# Designing a minibinder against a Tol-Pal-associated thioesterase

A tyrosine in one of the target's β-strands offers a binder both backbone groups for hydrogen bonding and an aromatic ring for nonpolar contact. It belongs to the Tol-Pal system-associated acyl-CoA thioesterase of Asticcacaulis, addressed here with a 66-residue minibinder. All structures and binding outcomes below are computed, and none is measured.

Target sequence: MSDIPEQSLAGRLVGDEHHLLVRVYYEDTDFSGVVYYANYMKFFERGRSDYLRLIGVHHYELAQMDPPLAFAVTHIDITYKAPAKIDDIVLVRSRSTGVKGAQFFLHQRIERDGVLLCEAHFDAVCIGFDGRPRRLPRLLVNAINHTVTDKKPE

Starting binder: MDDDYLKVTIRIDPPRPFNLEALLDALDEAIKAPLSDDGRDNEASFTFRDGDSKVDISIKRRPRRQ

In silico complex, binder last:
């Protein structure tokens, strides 16, 4: 066995989406083996971060820029449709739905065997350490525009 | 027989960098809050502060329609 491939850890890009497999562990669940509603946020965060990583945007690199940058969430809509359970393998799907000024928008889904368990919309903004909005990094804008341009026509 | 259809809206002002732990704690508390089961108010709201940010959480339970 050689090195573990980094892309297998970070998931993969499939068309305009990022796909990440996540196994549900005991720490994610209540005493009945069902995932706590709040813990779906952890699955979404992993998907979101690995999506950004695969398109070239790393959180720690943004923090080292001059001026330092970070992404911050301003708004989240989550709809919980069906539970995930201990030992499930769920698919976290993440895609960019657009950019506007300092903001970018993500649509994320968590599925098990093609069945939608949870769906979310995230509004994020690029900020400096003073908390003020800053222009999105060009890498992110280019990656989002490239993904949208690659979306197949009917 | 409908699935648990629970909608949560979270607004954060001013914006925060990814501090998932604080957000997860607040979300867990908000979701545990009682919701009316009589249909009159299938909504609940929770507000707290995380540092200088105000976090508003709105919870709505919606039965699936046939």
């Amino acid at each position: 066995m050689s090195d573990i491939p980094e892309q297998s850890l970070a998931g993969r890009l499939v068309g305009d989406e990022h796909h990440l497999l996540v196994r549900v562990y005991y720490e994610d669940t209540d005493f009945s083996g069902v995932v706590y509603y709040a813990n779906y946020m952890k699955f979404f965060e992993r998907g979101r971060s690995d999506y950004l990583r695969l398109i070239g945007v790393h959180h720690y690199e943004l923090a080292q820029m001059d001026p330092p940058l970070a992404f911050a969430v301003t708004h989240i809509d989550i709809t919980y449709k069906a539970p995930a359970k201990i030992d499930d393998i769920v698919l976290v799907r993440s895609r960019s739905t657009g950019v506007k000024g300092a903001q970018f928008f993500l649509h994320q889904r968590i599925e098990r065997d093609g069945v939608l368990l949870c769906e979310a919309h995230f509004d994020a903004v690029c900020i400096g350490f003073d908390g003020r909005p800053r222009r999105l990094p060009r890498l992110l804008v280019n990656a989002i525009n490239h993904t949208v341009t690659d979306k197949k026509p009917e | 027989m409908d699935d648990d259809y629970l909608k949560v809206t979270i607004r954060i002002d001013p914006p925060r960098p990814f501090n998932l732990e604080a957000l997860l704690d607040a979300l867990d508390e908000a979701i545990k809050a009682p919701l009316s089961d009589d249909g009159r108010d299938n909504e609940a709201s929770f507000t707290f502060r995380d540092g200088d940010s105000k976090v508003d959480i709105s919870i709505k339970r919606r039965p699936r329609r046939q």

The tyrosine is target Y80. The binder's first strand pairs with the target strand carrying it, with backbone hydrogen bonds from binder L6, V8, I10 and I12 to target Y80, I78, I76 and T74, respectively. The following loop lays P15 and P17 near target V125 and I127. The binder's first helix then sets L23, L24, L27 and I31 against a target helix bearing Y37, A38, M41 and K42.

Each trial makes one or more substitutions in the parent, meaning the best design so far.

## The helix margin, the paired strand and the loop

Trial 1 is D28G. Against this target, the variant is predicted to be as good a binder as the parent. Binder D28, in the first helix, only grazes target Y36 and A38, and glycine keeps a faint contact with A38. The carboxylate seems to contribute little. The parent is unchanged.

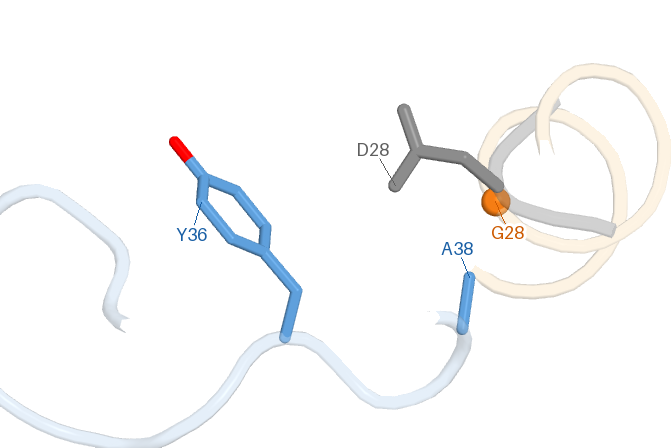
D28G beside target Y36 and A38, with the old side chain in gray, the new one in orange and target residues in blue. These views use one predicted model apiece and draw its polar contacts as dashes; the discussion ignores those that don't recur across predictions.

Trial 2 is K7R/D28A. Predicted affinity stays flat. Binder K7 brushes target I78 and T79, whereas arginine forms a salt bridge with target D77. Meanwhile binder T9 loses its hydrogen bond to that aspartate, so one polar contact may simply replace another. A28, like glycine, just skims target A38. Neither substitution is kept.

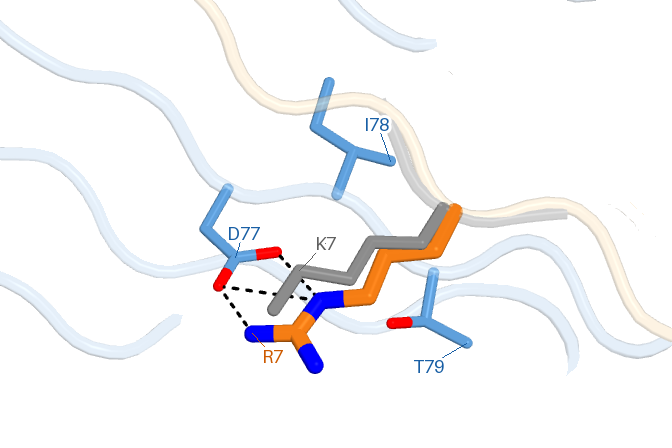
K7R with target D77, I78 and T79.

Trial 3 is R16D/P17V. This form of the binder is predicted to grip the target about as tightly as the parent. In the loop, R16 lightly touches target F71, A72 and V73, and aspartate retains only a slight contact with A72. Binder P17 rests against target I127, while valine merely grazes it and A72. A flat result for a pair can mean that neither change matters or that they cancel. The starting design remains the parent.

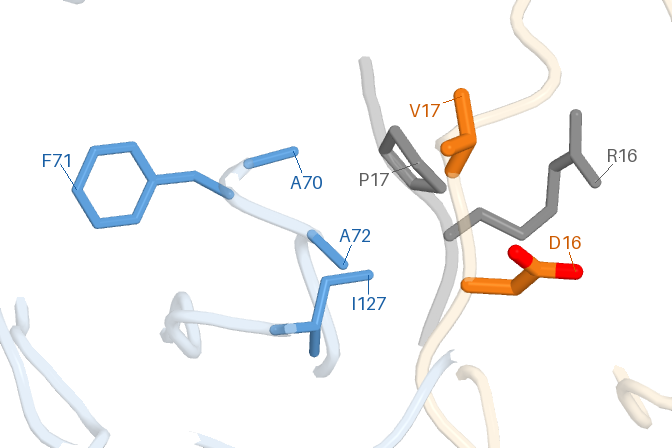
R16D/P17V with target A70, F71, A72 and I127.

Trial 4 is R11L. For this variant, the predicted strength of binding persists. Binder R11 lies against target H75 on the paired strand, and leucine does the same. This contact apparently needs no positive charge, but with no gain, L11 is not kept.

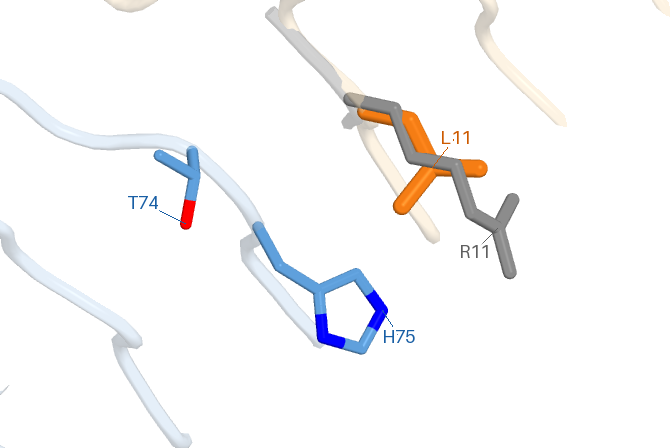
R11L with target T74 and H75.

Trial 5 is Y5D/V8A. The variant is expected to bind about as well as the parent. Binder Y5 only brushes target T79, Y80 and K81, whereas aspartate sits against T79 and forms a salt bridge with K81. A8 keeps the backbone hydrogen bond to target I78 but gives up valine's contact with Y80. These changes could offset each other or both be minor. The parent stays.

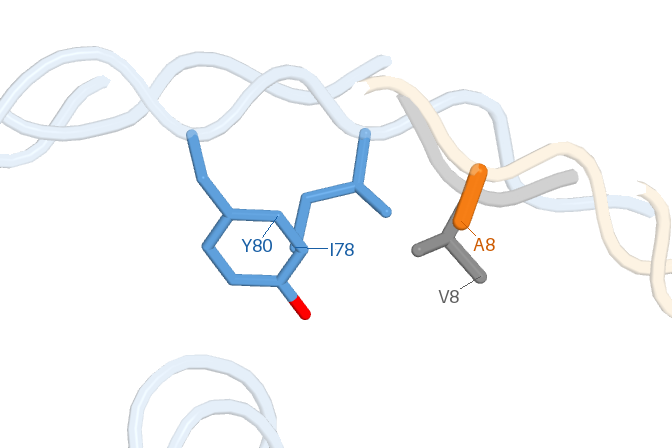
V8A with target I78 and Y80.

Trial 6 is R16D alone. Predicted affinity goes up. Aspartate again trades arginine's glancing contacts with target F71, A72 and V73 for a light touch on A72. The gains appear next door, where binder P17 settles against target A72 and binder F18 against target F129. The shorter, acidic residue plausibly lets the loop seat better.

This also clarifies trial 3. Adding P17V erases the benefit of R16D, which suggests that proline's ring matters to the loop's shape or fit. R16D is carried forward in the new parent.

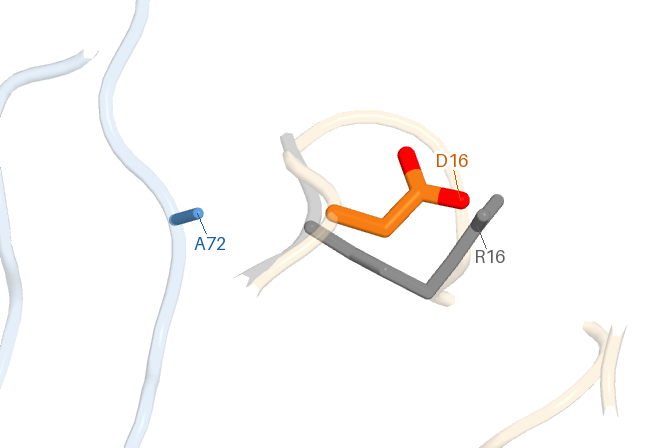
R16D beside target A72.

Trial 7 is F18I. This form of the binder is predicted to grip the target less tightly. Binder F18 lies against target F129, an aromatic pairing, while isoleucine finds no lasting contact. Binder P17 also comes away from target A70 and A72, although binder I12 gains contact with T74. The β-branched isoleucine may disturb the seating of the loop as a whole. F18 stays.

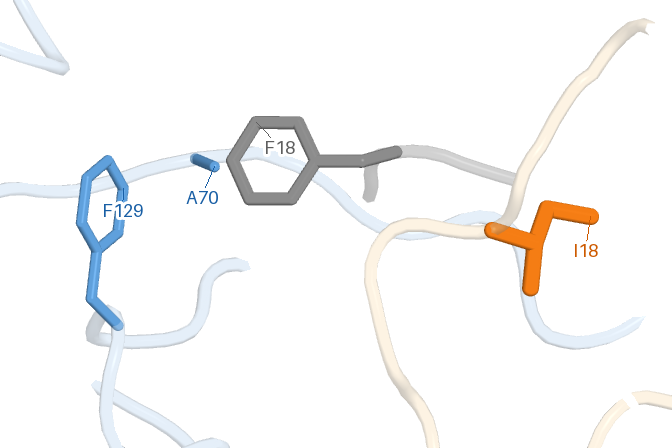
F18I with target A70 and F129.

## Along the strand pairing and its flanks

Trial 8 is V8L/D28Y. For this variant, the predicted strength of binding shrinks. L8 keeps the backbone bond to target I78 and the contact with Y80, and now also presses on I78. Y28 reaches target Y36, which aspartate only grazed. Elsewhere, binder D4 gains contact with target T79 and a salt bridge with K81, while binder I12 leaves target V73.

Added contacts need not mean a better fit. The extra bulk may shift the binder, though either substitution could be responsible. Both are dropped.

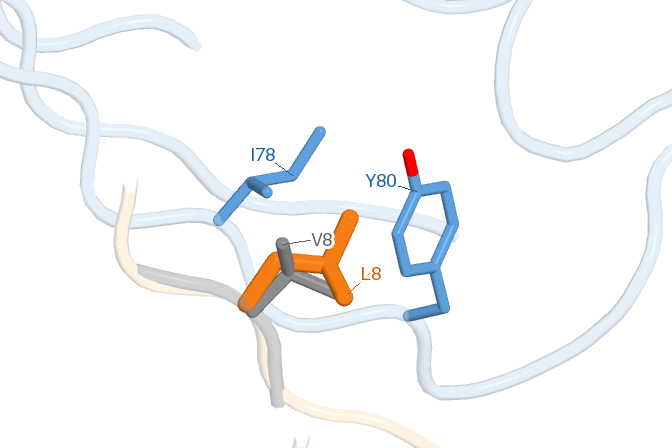
V8L with target I78 and Y80.

Trial 9 is R11H. The variant is predicted to be as good a binder as the parent. Histidine keeps arginine's contact with target H75 and adds a hydrogen bond to it. A surface hydrogen bond often gains little because it replaces bonds to water. Arginine, leucine and histidine all serve here, and the parent retains R11.

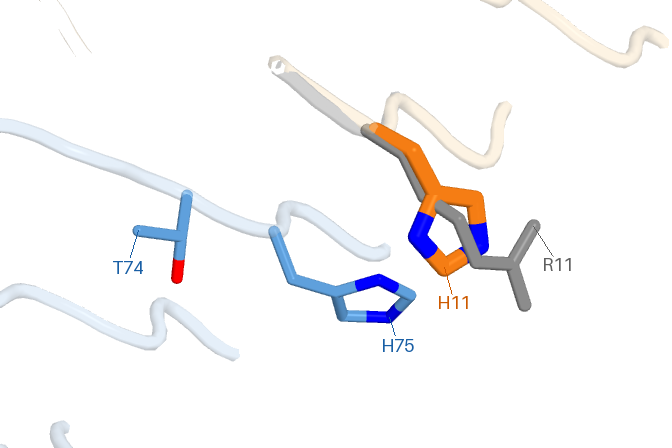
R11H with target T74 and H75.

Trial 10 is D2N. Computed affinity is essentially level. Binder D2, near the N-terminus, has only glancing contact with target K81 and A82, and asparagine has no steady partner. Binder R11 also loses its contact with target H75, without evident cost. The parent is unchanged.

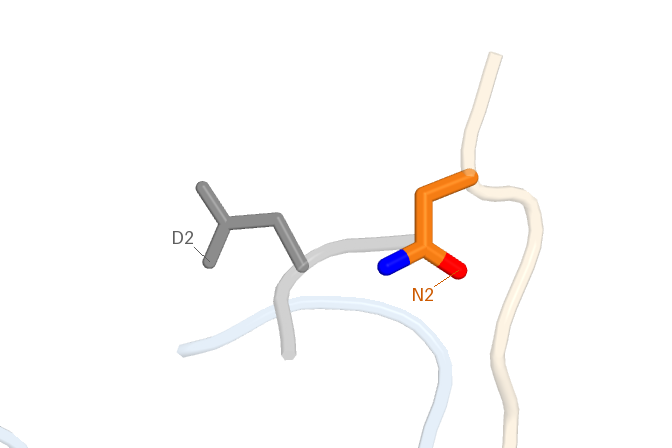
D2N, with the old binder laid onto the new pose and no target residue close enough to draw.

Trial 11 is D2P. This form of the binder is expected to grip the target just as tightly. Proline likewise gives up the faint contacts with target K81 and A82. Since such different replacements are tolerated, position 2 appears to lie outside the working interface. D2 stays.

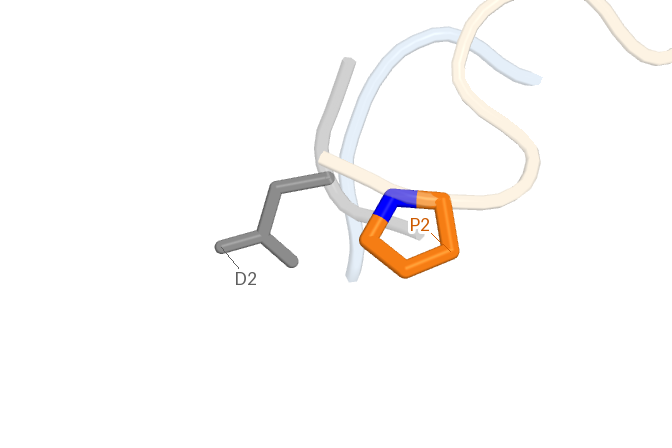
D2P, with the old binder laid onto the new pose and no target residue near enough to show.

Trial 12 is T9W/I12Q. For this variant, the predicted strength of binding falls. Tryptophan lies against target D77 but loses threonine's hydrogen bond to it. Glutamine keeps the backbone pairing with target T74, while exchanging isoleucine's nonpolar contact with V73 for a hydrogen bond to that residue's backbone.

A large ring beside a carboxylate, or an amide in a nonpolar spot, could each be costly, and this trial cannot separate them. Neither is kept.

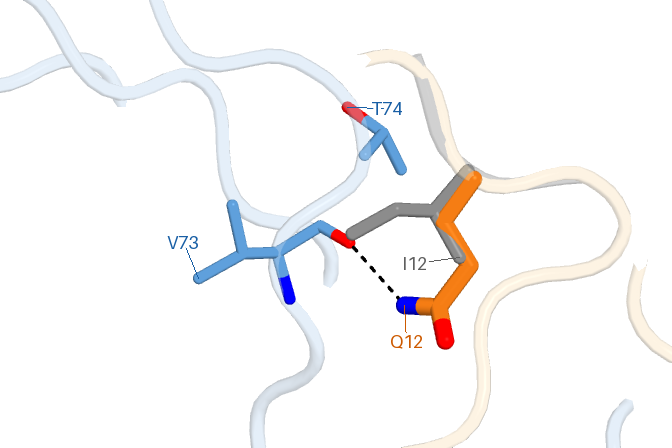
I12Q with target V73 and T74.

Trial 13 is I10T/D28V. The variant is predicted to be a far worse binder than the parent. T10 preserves both the backbone bond and the side-chain contact with target I76. V28 skims target Y37 and A38, where aspartate skimmed Y36 and A38, and binder L27 loses its contact with A38.

These modest changes do not explain so large a drop. Threonine may bury a hydroxyl against nonpolar I76, or valine, a poor helix former, may unsettle the binder's helix. The parent stands.

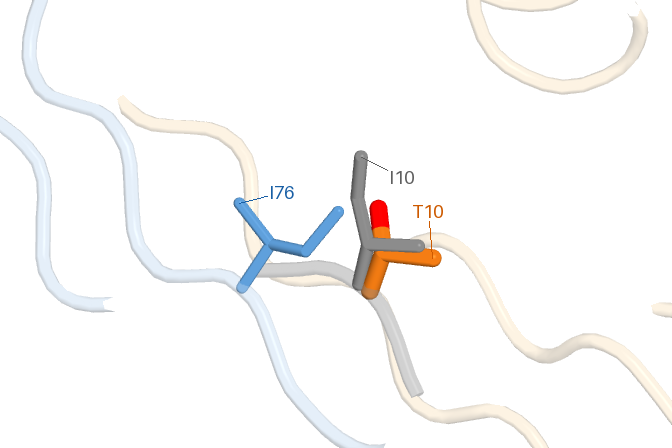
I10T beside target I76.

## The strand near Y80 and the scaffold behind it

Trial 14 is V8A/V55I. Predicted affinity rises. As in trial 5, A8 keeps its backbone bond to target I78 and gives up contact with Y80. Position 55, in the binder's third strand, has no steady target contact as either valine or isoleucine. Binder I12 also loses contact with target V73.

The contacts offer no explanation for the gain. A larger residue at 55 might complement a smaller one at 8 within the binder's fold, but neither is tested alone. Both are carried forward in the new parent.

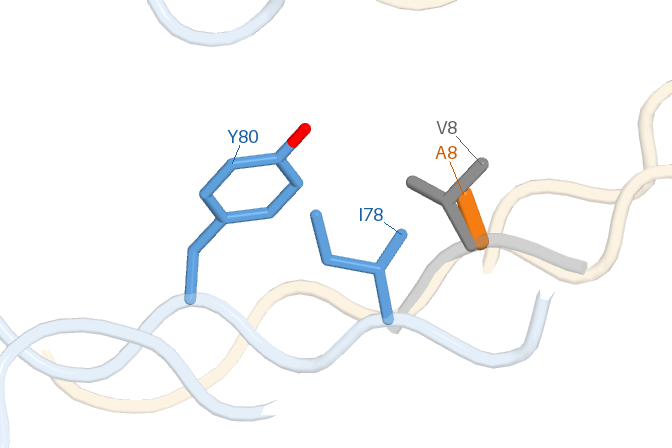
V8A with target I78 and Y80.

Trial 15 is Y5D. This form of the binder is predicted to hold the target about as tightly as the parent. Where tyrosine brushes target T79, Y80 and K81, aspartate brushes only Y80, and binder I31 gains contact with that ring. The K81 salt bridge from trial 5 does not recur, so it seems to depend on context. Y5 stays.

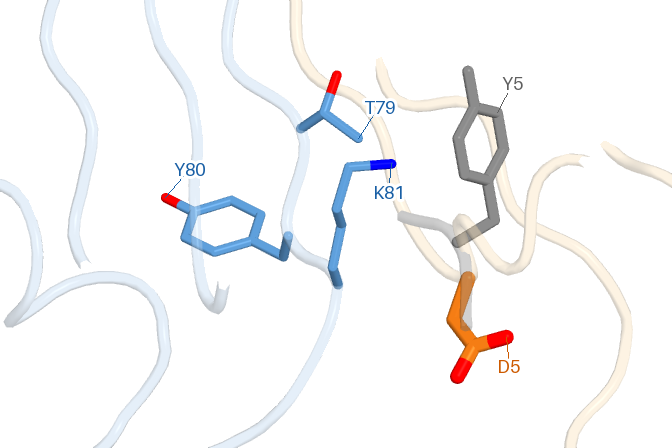
Y5D with target T79, Y80 and K81.

Trial 16 is K7N/F18K. For this variant, the predicted strength of binding holds steady. Binder K7 rests on target T79, whereas asparagine hydrogen-bonds to D77, T79 and the backbone of I78. Binder T9 loses its bond to D77, as in trial 2, and binder I12 regains target V73. K18 gives up phenylalanine's contact with target F129 and finds no steady replacement.

The new hydrogen bonds may compensate for that loss, or lysine may disturb the loop less than isoleucine does. Either way, the aromatic pairing is not indispensable. Neither substitution is kept.

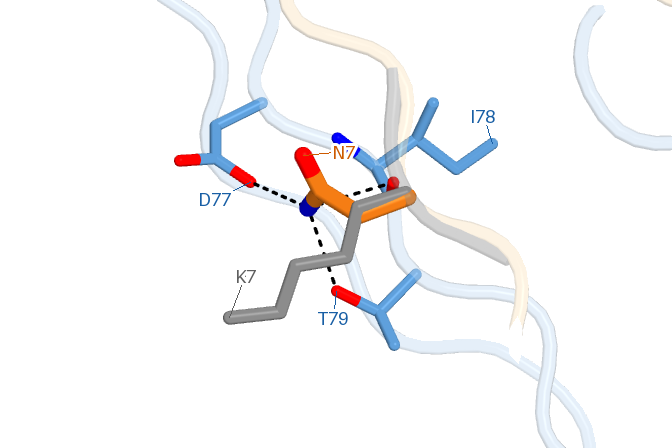
K7N with target D77, I78 and T79.

## The whole interface

The best design comes from trial 14 and carries V8A/R16D/V55I. It is predicted to bind far better than the starting design, and its interface is modelled with confidence.

Final binder: MDDDYLKATIRIDPPDPFNLEALLDALDEAIKAPLSDDGRDNEASFTFRDGDSKIDISIKRRPRRQ

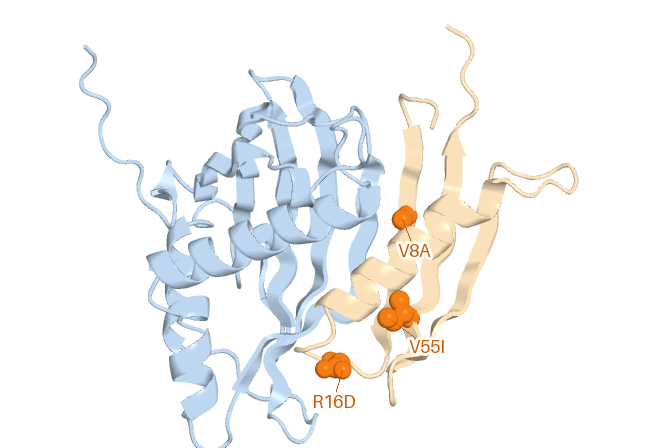
The final complex, with the target in pale blue, the binder in pale orange and side chains that differ from the start as orange spheres.

The predictions favor a binder whose strand pairs through positions 6, 8, 10 and 12 with target Y80, I78, I76 and T74. They favor retaining isoleucine at 10 and 12, and alanine at 8 together with isoleucine at 55. Target D77 accepts a polar partner from binder position 7 or 9, while positions 2, 5 and 11 tolerate the replacements tried.

In the loop, the predictions favor aspartate at 16 and proline at 17, which lies on target A70, A72 and I127. Phenylalanine at 18, facing target F129, is preferred over isoleucine. Binder L6, P15, L24, L27 and I31 are never varied, but supply nonpolar contacts in the model: L6 with target Y37 and Y80, P15 with T74 and V125, and the helix residues with Y37, A38, M41 and K42.

The combinations to avoid are V8L/D28Y, T9W/I12Q and especially I10T/D28V. Each adds bulk or places a polar group at a nonpolar contact, though individual blame remains uncertain. On this target, the predictions favor a well-seated strand and loop over simply adding hydrogen bonds or salt bridges.